User: The target is a replication-relaxation family protein from Bacillaceae.

Target sequence: MNLSERQERILLSLKKLDFLNRDQLSTIHRLGTKRNTNRVIKDLSTYLSSFREDDKSTIYFLNKEGREYVNSNKERKKNKFVNHVIMRNDFYIHAKFPHDWRNEMKITDSEETVICDAWFKSDGKYHFLEVDSL

Starting minibinder sequence: EPDPPVIAYNVRNGKISAIIELKPDGETKKEVKYPKDKKLLRILKRLKKKGLLTEEYLLKQNQ

This is the structural model for those sequences.
């Protein structure tokens, strides 16, 4: 059974961005109210895993069936870096959803290498993002 | 060929803590306080000097 176009875009956004909380999903996909956002996410429960940390919004990621649907081999699990990813994705939203966005961009020359948290093109500029969690 | 402008961002505790703009001569407009930002800027400056700060080169490193 094929999902709707919006449902596929939601799964694809999780393939691109790894972890998204409810508010981020609502903003990226223009889901409107909290009630509608929760309904749309519930309808995708077959494809999603989730967890919640204390007073924070629920965090969603693709489960096995979701990964199979979008042809992703990247398995994701709750770990200590999830909040770092959430902050990175807040910047993706702040930058207005750049199409040319890459996570964990390796920048190397003949002498040194760094992996920045993201790279994107926007407004004729190259943008390099570094995120630090405290 | 003109080099694209480069902006580097540092985000801490959910807030942008630094915006670093790379000038055409390779100098930065703001003091760089964090070692990782210093390393990134050194690499970008060397790539710019060599004419390698291009989308093609950057993407090729990440295949």

Model: All structures and effects on binding described here are computed predictions, not measurements.

User: The binder's Ala8, in its first strand, only grazes target Phe128. Say we engineer in A8I. Is the prediction a gain, a loss, or no real change in binding?

Model: No real change, so the starting design remains the running best. Isoleucine also just brushes Phe128, apparently finding little use for its extra bulk.

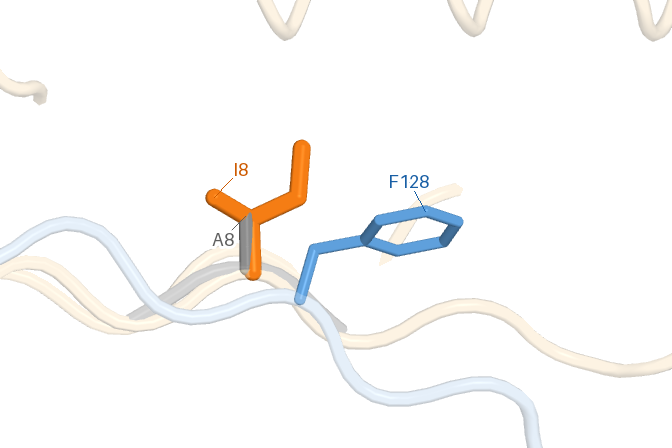
A8I beside target Phe128, with the old side chain gray, the new one orange and the target blue. Throughout, dashed lines are the polar contacts of just the one model drawn; the text goes by what most predictions agree on, which may be fewer bonds.

User: Binder Arg12 forms a salt bridge with target Asp132, and binder Tyr57 hydrogen-bonds to the backbone of target Thr108. Is the R12N/Y57N mutant predicted to be the better binder?

Model: No, predicted comparable, and it is not kept. Asn12 still rests against Asp132, but the salt bridge and hydrogen bond disappear, suggesting that neither is essential.

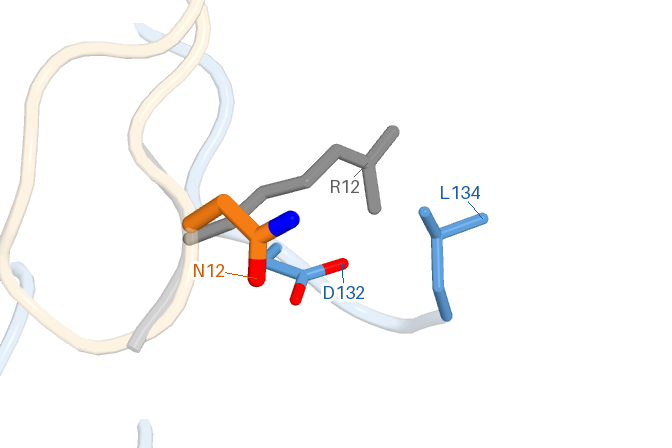
R12N with target Asp132 and Leu134.

User: Binder Pro5, in a loop, touches target Lys125 and pairs backbones with Tyr126. Binder Asn62, in the second helix, meets target Arg102, Met105 and Lys106. In which direction does P5N/N62F push predicted binding?

Model: Downward. Asn5 has no stable partner, and Phe62 touches only Met105, without the hydrogen bonds to Arg102 and Lys106. Either substitution could be responsible.

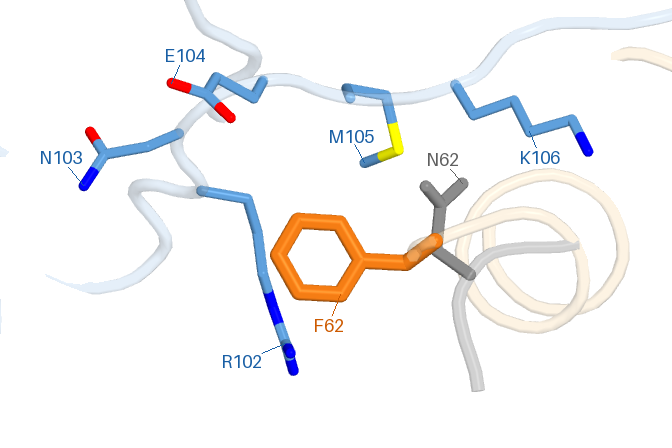
N62F with target residues Arg102 through Lys106.

User: Binder Arg46, in the first helix, forms salt bridges with target Asp109, Glu111 and Glu112, as binder Arg12 does with Asp132. How does R12K/R46L affect the computed favourability of binding?

Model: It goes down. Lys12 still touches Asp132, and Leu46 lies against target Ile107, Asp109, Glu112 and Val114, but neither forms a salt bridge. Nonpolar contact seems a poor replacement for charge pairing, though the substitutions are not tested separately.

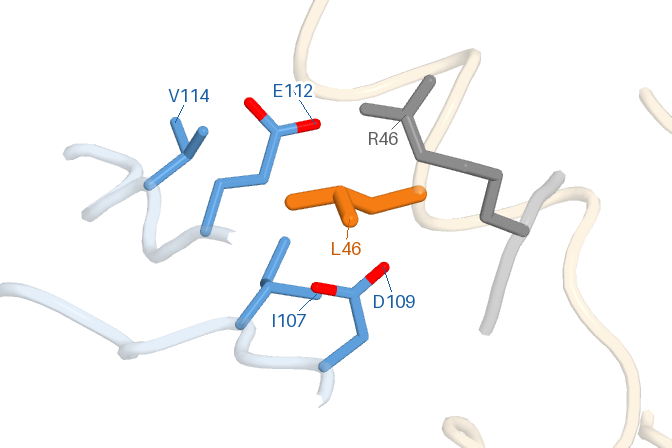
R46L with target Ile107, Asp109, Glu112 and Val114, the old binder overlaid on the new pose.

User: Binder Tyr9, in the first strand, sits against target Phe91 and hydrogen-bonds to His127, while binder Asn62 bonds to Arg102 and Lys106. With Y9L/N62S, should we expect a gain, a loss, or no real change?

Model: A predicted loss. Leu9 keeps the strand pairing and adds target Leu129, but its side chain cannot hydrogen-bond to His127. Ser62 hardly reaches the target. Lost polar contacts at either site may explain the result.

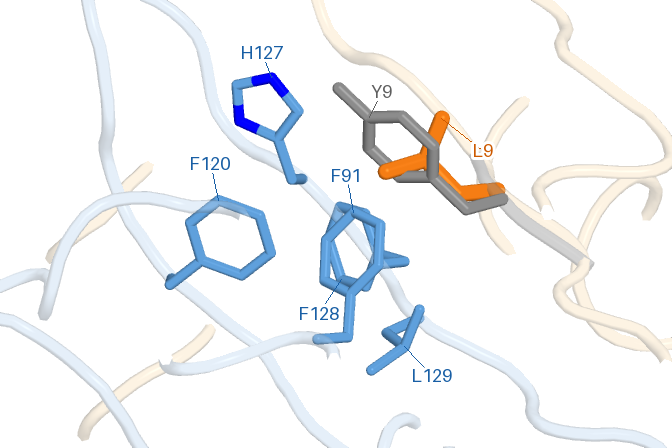
Y9L with target Phe91, His127 and Leu129.

User: Binder Ile7 touches target Lys125 and pairs backbones with Tyr126 and Phe128. Binder Leu59, in the second helix, touches target Arg102 and Trp119. Is I7W/L59F predicted to bind better?

Model: Yes, and this mutant becomes the running best. Both positions keep their partners, while Trp7 adds target His127 and Phe59 adds target Met105. The broad aromatic rings plausibly cover more surface, although their separate contributions are unknown.

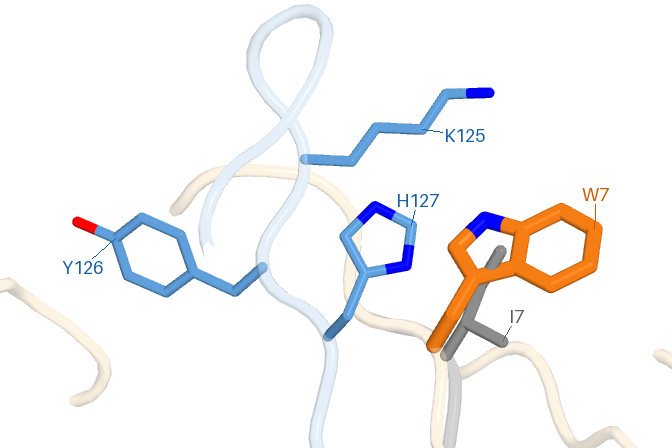
I7W with target Lys125, Tyr126 and His127.

User: Binder Pro5 still lies by target Lys125 and Tyr126. Which way does P5V alone move predicted binding?

Model: Downward. Val5 touches target His127 and gains a backbone bond to Phe128, while binder Trp7 trades its backbone bond with target Tyr126 for one with Glu130. The strand appears to slip, so proline's rigid ring may help keep it aligned.

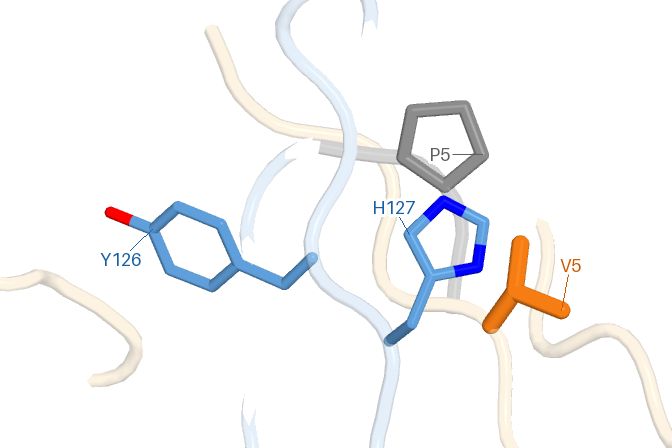
P5V with target Tyr126 and His127, the old binder overlaid on the new pose.

User: Binder Leu53, in the loop between the helices, only skims target Tyr126 and Phe128, much as binder Ala8 skims Phe128. Say we introduce A8I/L53I. Predicted gain, loss, or no real change?

Model: Gain, and both substitutions join the running best. Ile53 settles against both aromatic rings, while Ile8 still makes only glancing contact. Since A8I alone changes little in the starting design, the likely contributor is L53I, whose different branching may fit these rings better.

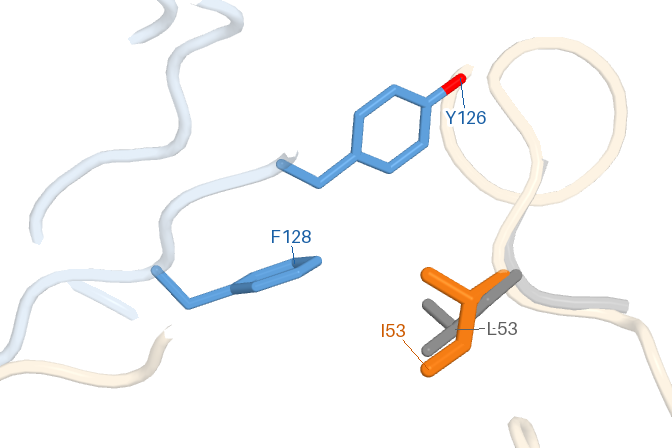
L53I with target Tyr126 and Phe128.

User: Binder Arg42 pairs with target Glu112, in the same acidic loop that binder Arg46 engages. Is R42L/R46A predicted to be the better binder?

Model: No, predicted far worse. No reliable bound arrangement emerges, so there are no new contacts to read. Removing both positive charges probably deprives the first helix of its attraction to that loop.

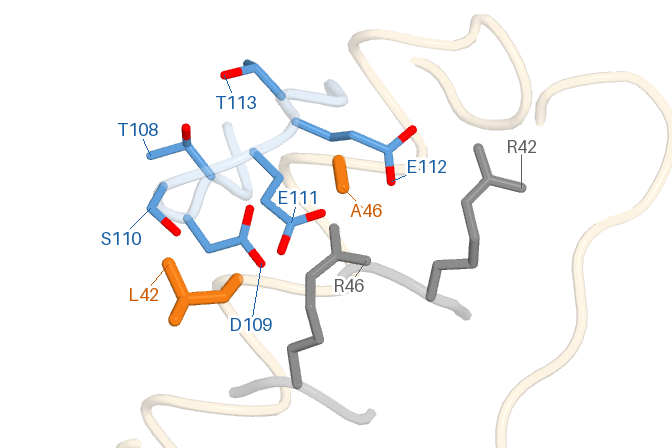
R42L and R46A overlaid on the earlier design's pose, with target Thr108 through Thr113.

User: Binder Pro4, in the opening loop, rests on target Tyr126. In which direction does P4V push modelled binding?

Model: Nowhere; it stays about level, and the running best keeps proline. Val4 touches target Lys125 as well as Tyr126, so either small nonpolar side chain seems adequate.

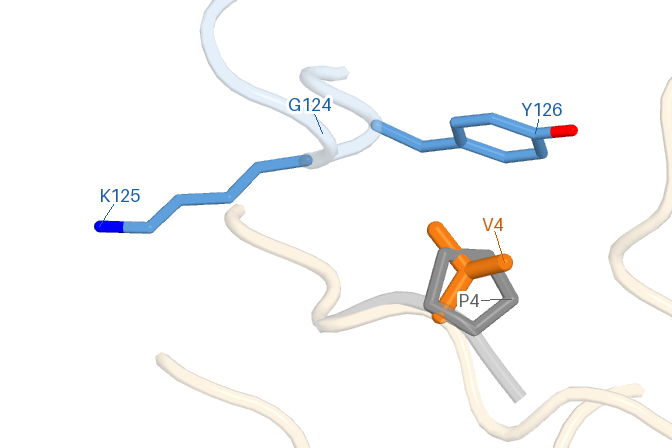
P4V with target Gly124, Lys125 and Tyr126.

User: Binder Arg42 has its salt bridge to target Glu112, and binder Gln61, in the second helix, touches target Thr108. How does R42Y/Q61R affect the predicted favourability of binding?

Model: It goes down. The uncharged Tyr42 finds no lasting contact, and Arg61 only grazes target Lys106 and Thr108. Each site gives something up, so either could account for the decline.

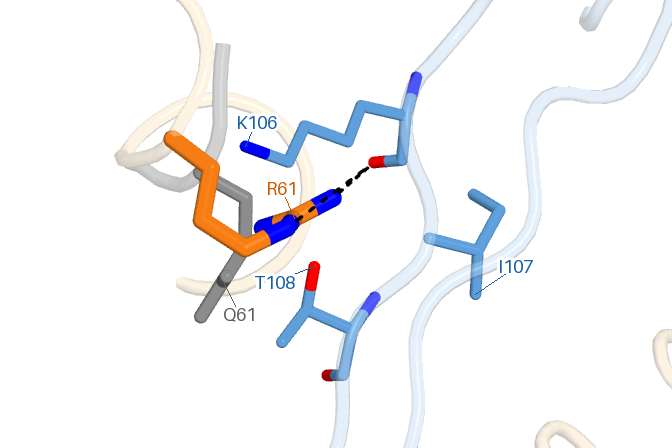
Q61R with target Lys106, Ile107 and Thr108.

User: Binder Leu58 sits against target Met105, Tyr126 and Phe128, and its neighbour Phe59 against target Arg102, Met105 and Trp119. Say we swap them with L58F/F59L. Is a gain, a loss, or no real change expected?

Model: A large predicted loss. Phe58 contacts target Ile107, Trp119, Tyr126 and Phe128, while Leu59 retains only Arg102, and neither reaches Met105. The composition is unchanged, so the placement of bulk along this helix appears to matter.

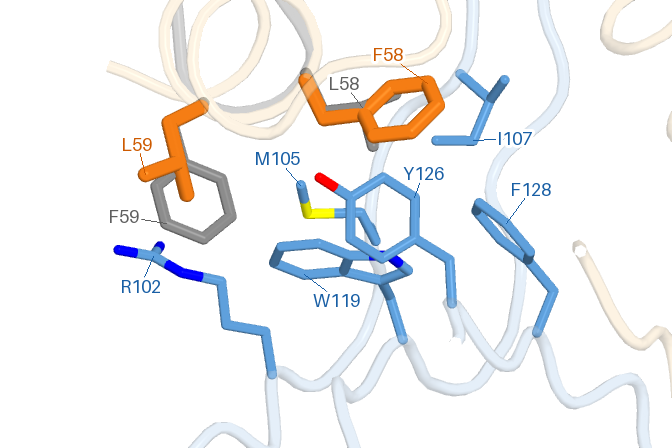
L58F and F59L with target Arg102, Met105, Ile107, Trp119, Tyr126 and Phe128.

User: Binder Val11, in the first strand, touches target Phe91, Leu129 and Val131, while binder Phe59 covers Arg102, Met105 and Trp119. Is V11I/F59K predicted to bind better?

Model: No, predicted far worse, and the binder cannot be placed with confidence. Lysine might be repelled by target Arg102, or isoleucine might crowd the strand, but this mutant cannot distinguish those possibilities.

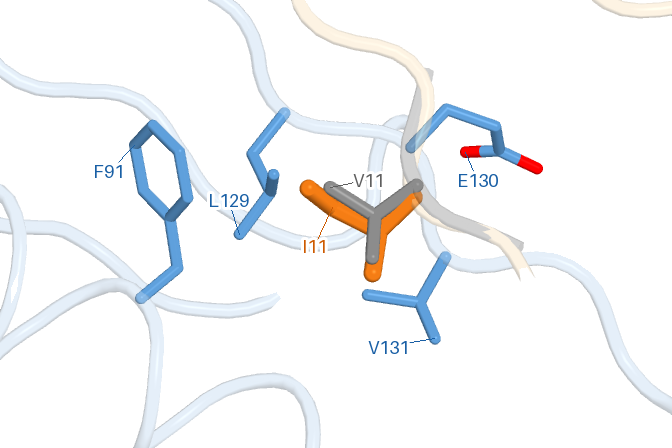
V11I with target Phe91, Leu129, Glu130 and Val131.

User: Binder Asn10, also in the first strand, hydrogen-bonds to target Asp132. Which way does N10I push predicted binding?

Model: Upward, making this the running best. Ile10 lies against target Glu130. Nearby, binder Arg12 gains a hydrogen bond to the backbone of target Ser133, binder Asn13 bonds to target Asp132, and binder Pro35 meets target Leu134. Isoleucine's branched side chain favours strand geometry, which may settle this end of the interface.

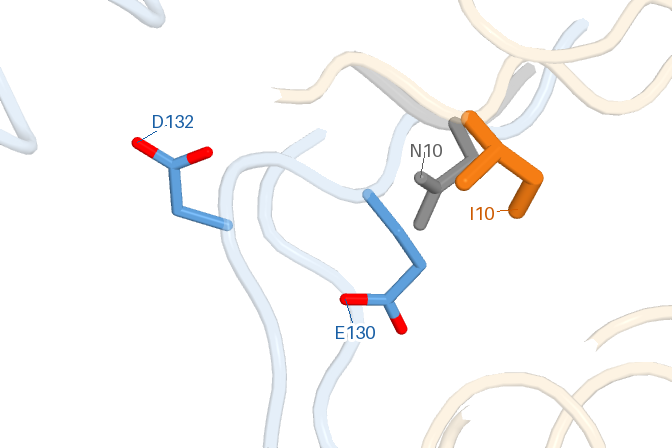
N10I with target Glu130 and Asp132.

User: Binder Arg46 still bridges to target Asp109, Glu111 and Glu112. How does R46Y alone affect the computed favourability of binding?

Model: It drops sharply, leaving no trustworthy model of the complex. This substitution isolates position 46, and suggests that the acidic loop needs a positive partner that a neutral ring cannot replace.

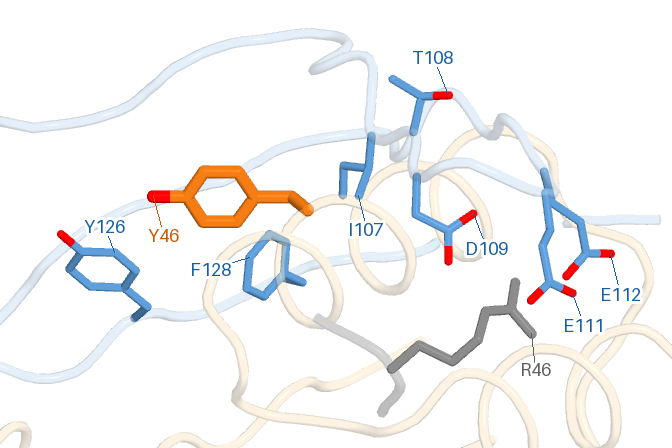
R46Y overlaid on the earlier design's pose, with target Asp109, Glu111 and Glu112.

User: Binder Tyr9 contacts target Phe91 and His127, and binder Arg12 contacts target Asp132 and Ser133. Say we make Y9R/R12Y. Predicted gain, loss, or no real change?

Model: A large loss, with no dependable bound structure. Arginine may suit the aromatic surroundings of position 9 poorly, although a cost from Tyr12 cannot be excluded.

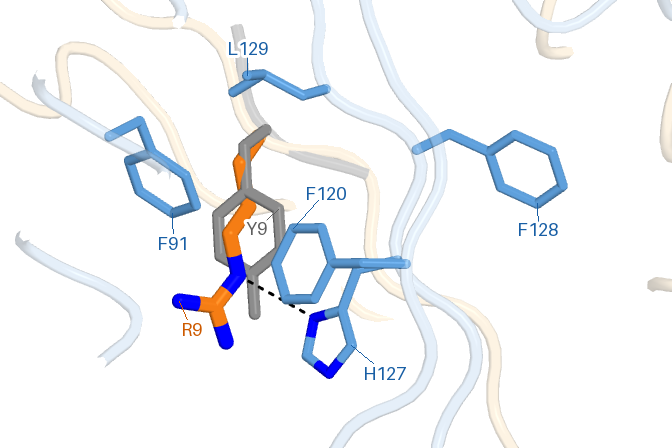
Y9R with target Phe91, Phe120 and His127.

User: In the second helix, binder Glu55 forms a salt bridge with target Lys121 and touches Trp119 and Tyr126. Binder Leu58 meets target Met105, Tyr126 and Phe128. Is E55A/L58V predicted to be the better binder?

Model: No, predicted far worse, and its position on the target is uncertain. Both side chains shrink and a charge disappears, so lost packing, lost charge pairing or both may be responsible.

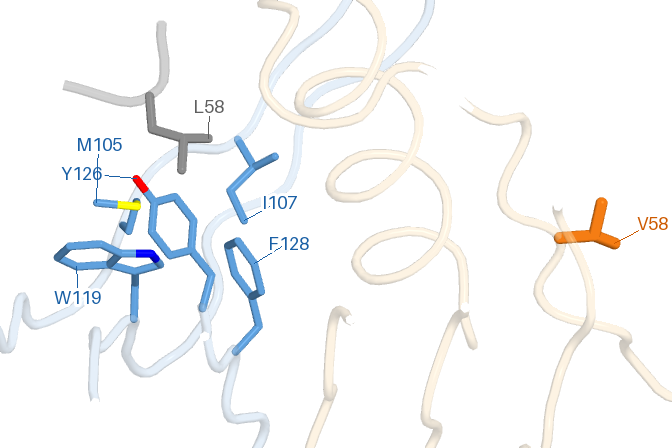
L58V overlaid on the earlier design's pose, with target Met105, Tyr126 and Phe128.

User: Which design is best overall?

Model: The one carrying I7W, A8I, N10I, L53I and L59F. It has a confidently modelled interface and is predicted to bind far better than the start.

Final sequence: EPDPPVWIYIVRNGKISAIIELKPDGETKKEVKYPKDKKLLRILKRLKKKGLITEEYLFKQNQ

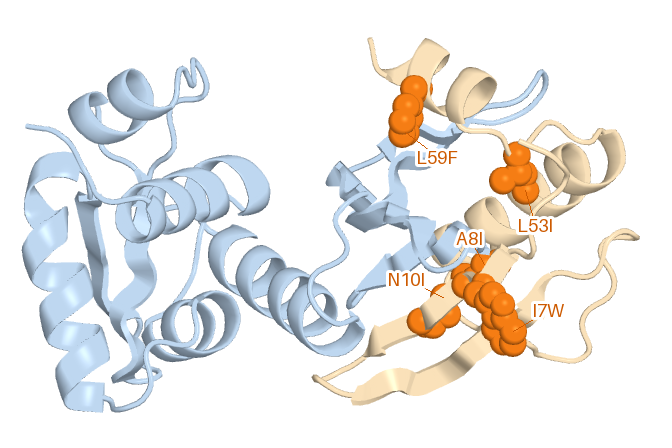
The final complex, with the target pale blue, the binder pale orange and side chains that differ from the start as orange spheres.

User: What does this target want from a binder?

Model: The predictions favour a binder strand that pairs backbones with the target from Tyr126 to Asp132. Along it, they prefer a rigid Pro5 at the entrance, aromatic Trp7 and Tyr9 near target His127, and branched, nonpolar Ile10 and Val11.

On the binder's first helix, they favour positive charge facing target Asp109, Glu111 and Glu112, most clearly Arg46 and probably Arg42. The target patch of Met105, Trp119, Tyr126 and Phe128 is best served by the binder's hydrophobic Ile53, Leu58 and Phe59, with Glu55 alongside to pair with target Lys121. Several of these preferences rest only on paired substitutions.

Binder positions 4, 8, 12 and 57 appear to tolerate some change. The predictions argue against replacing Pro5, neutralising Arg46, putting positive charge at 9 or 59, swapping the residues at 58 and 59, or shortening those at 55 and 58 together.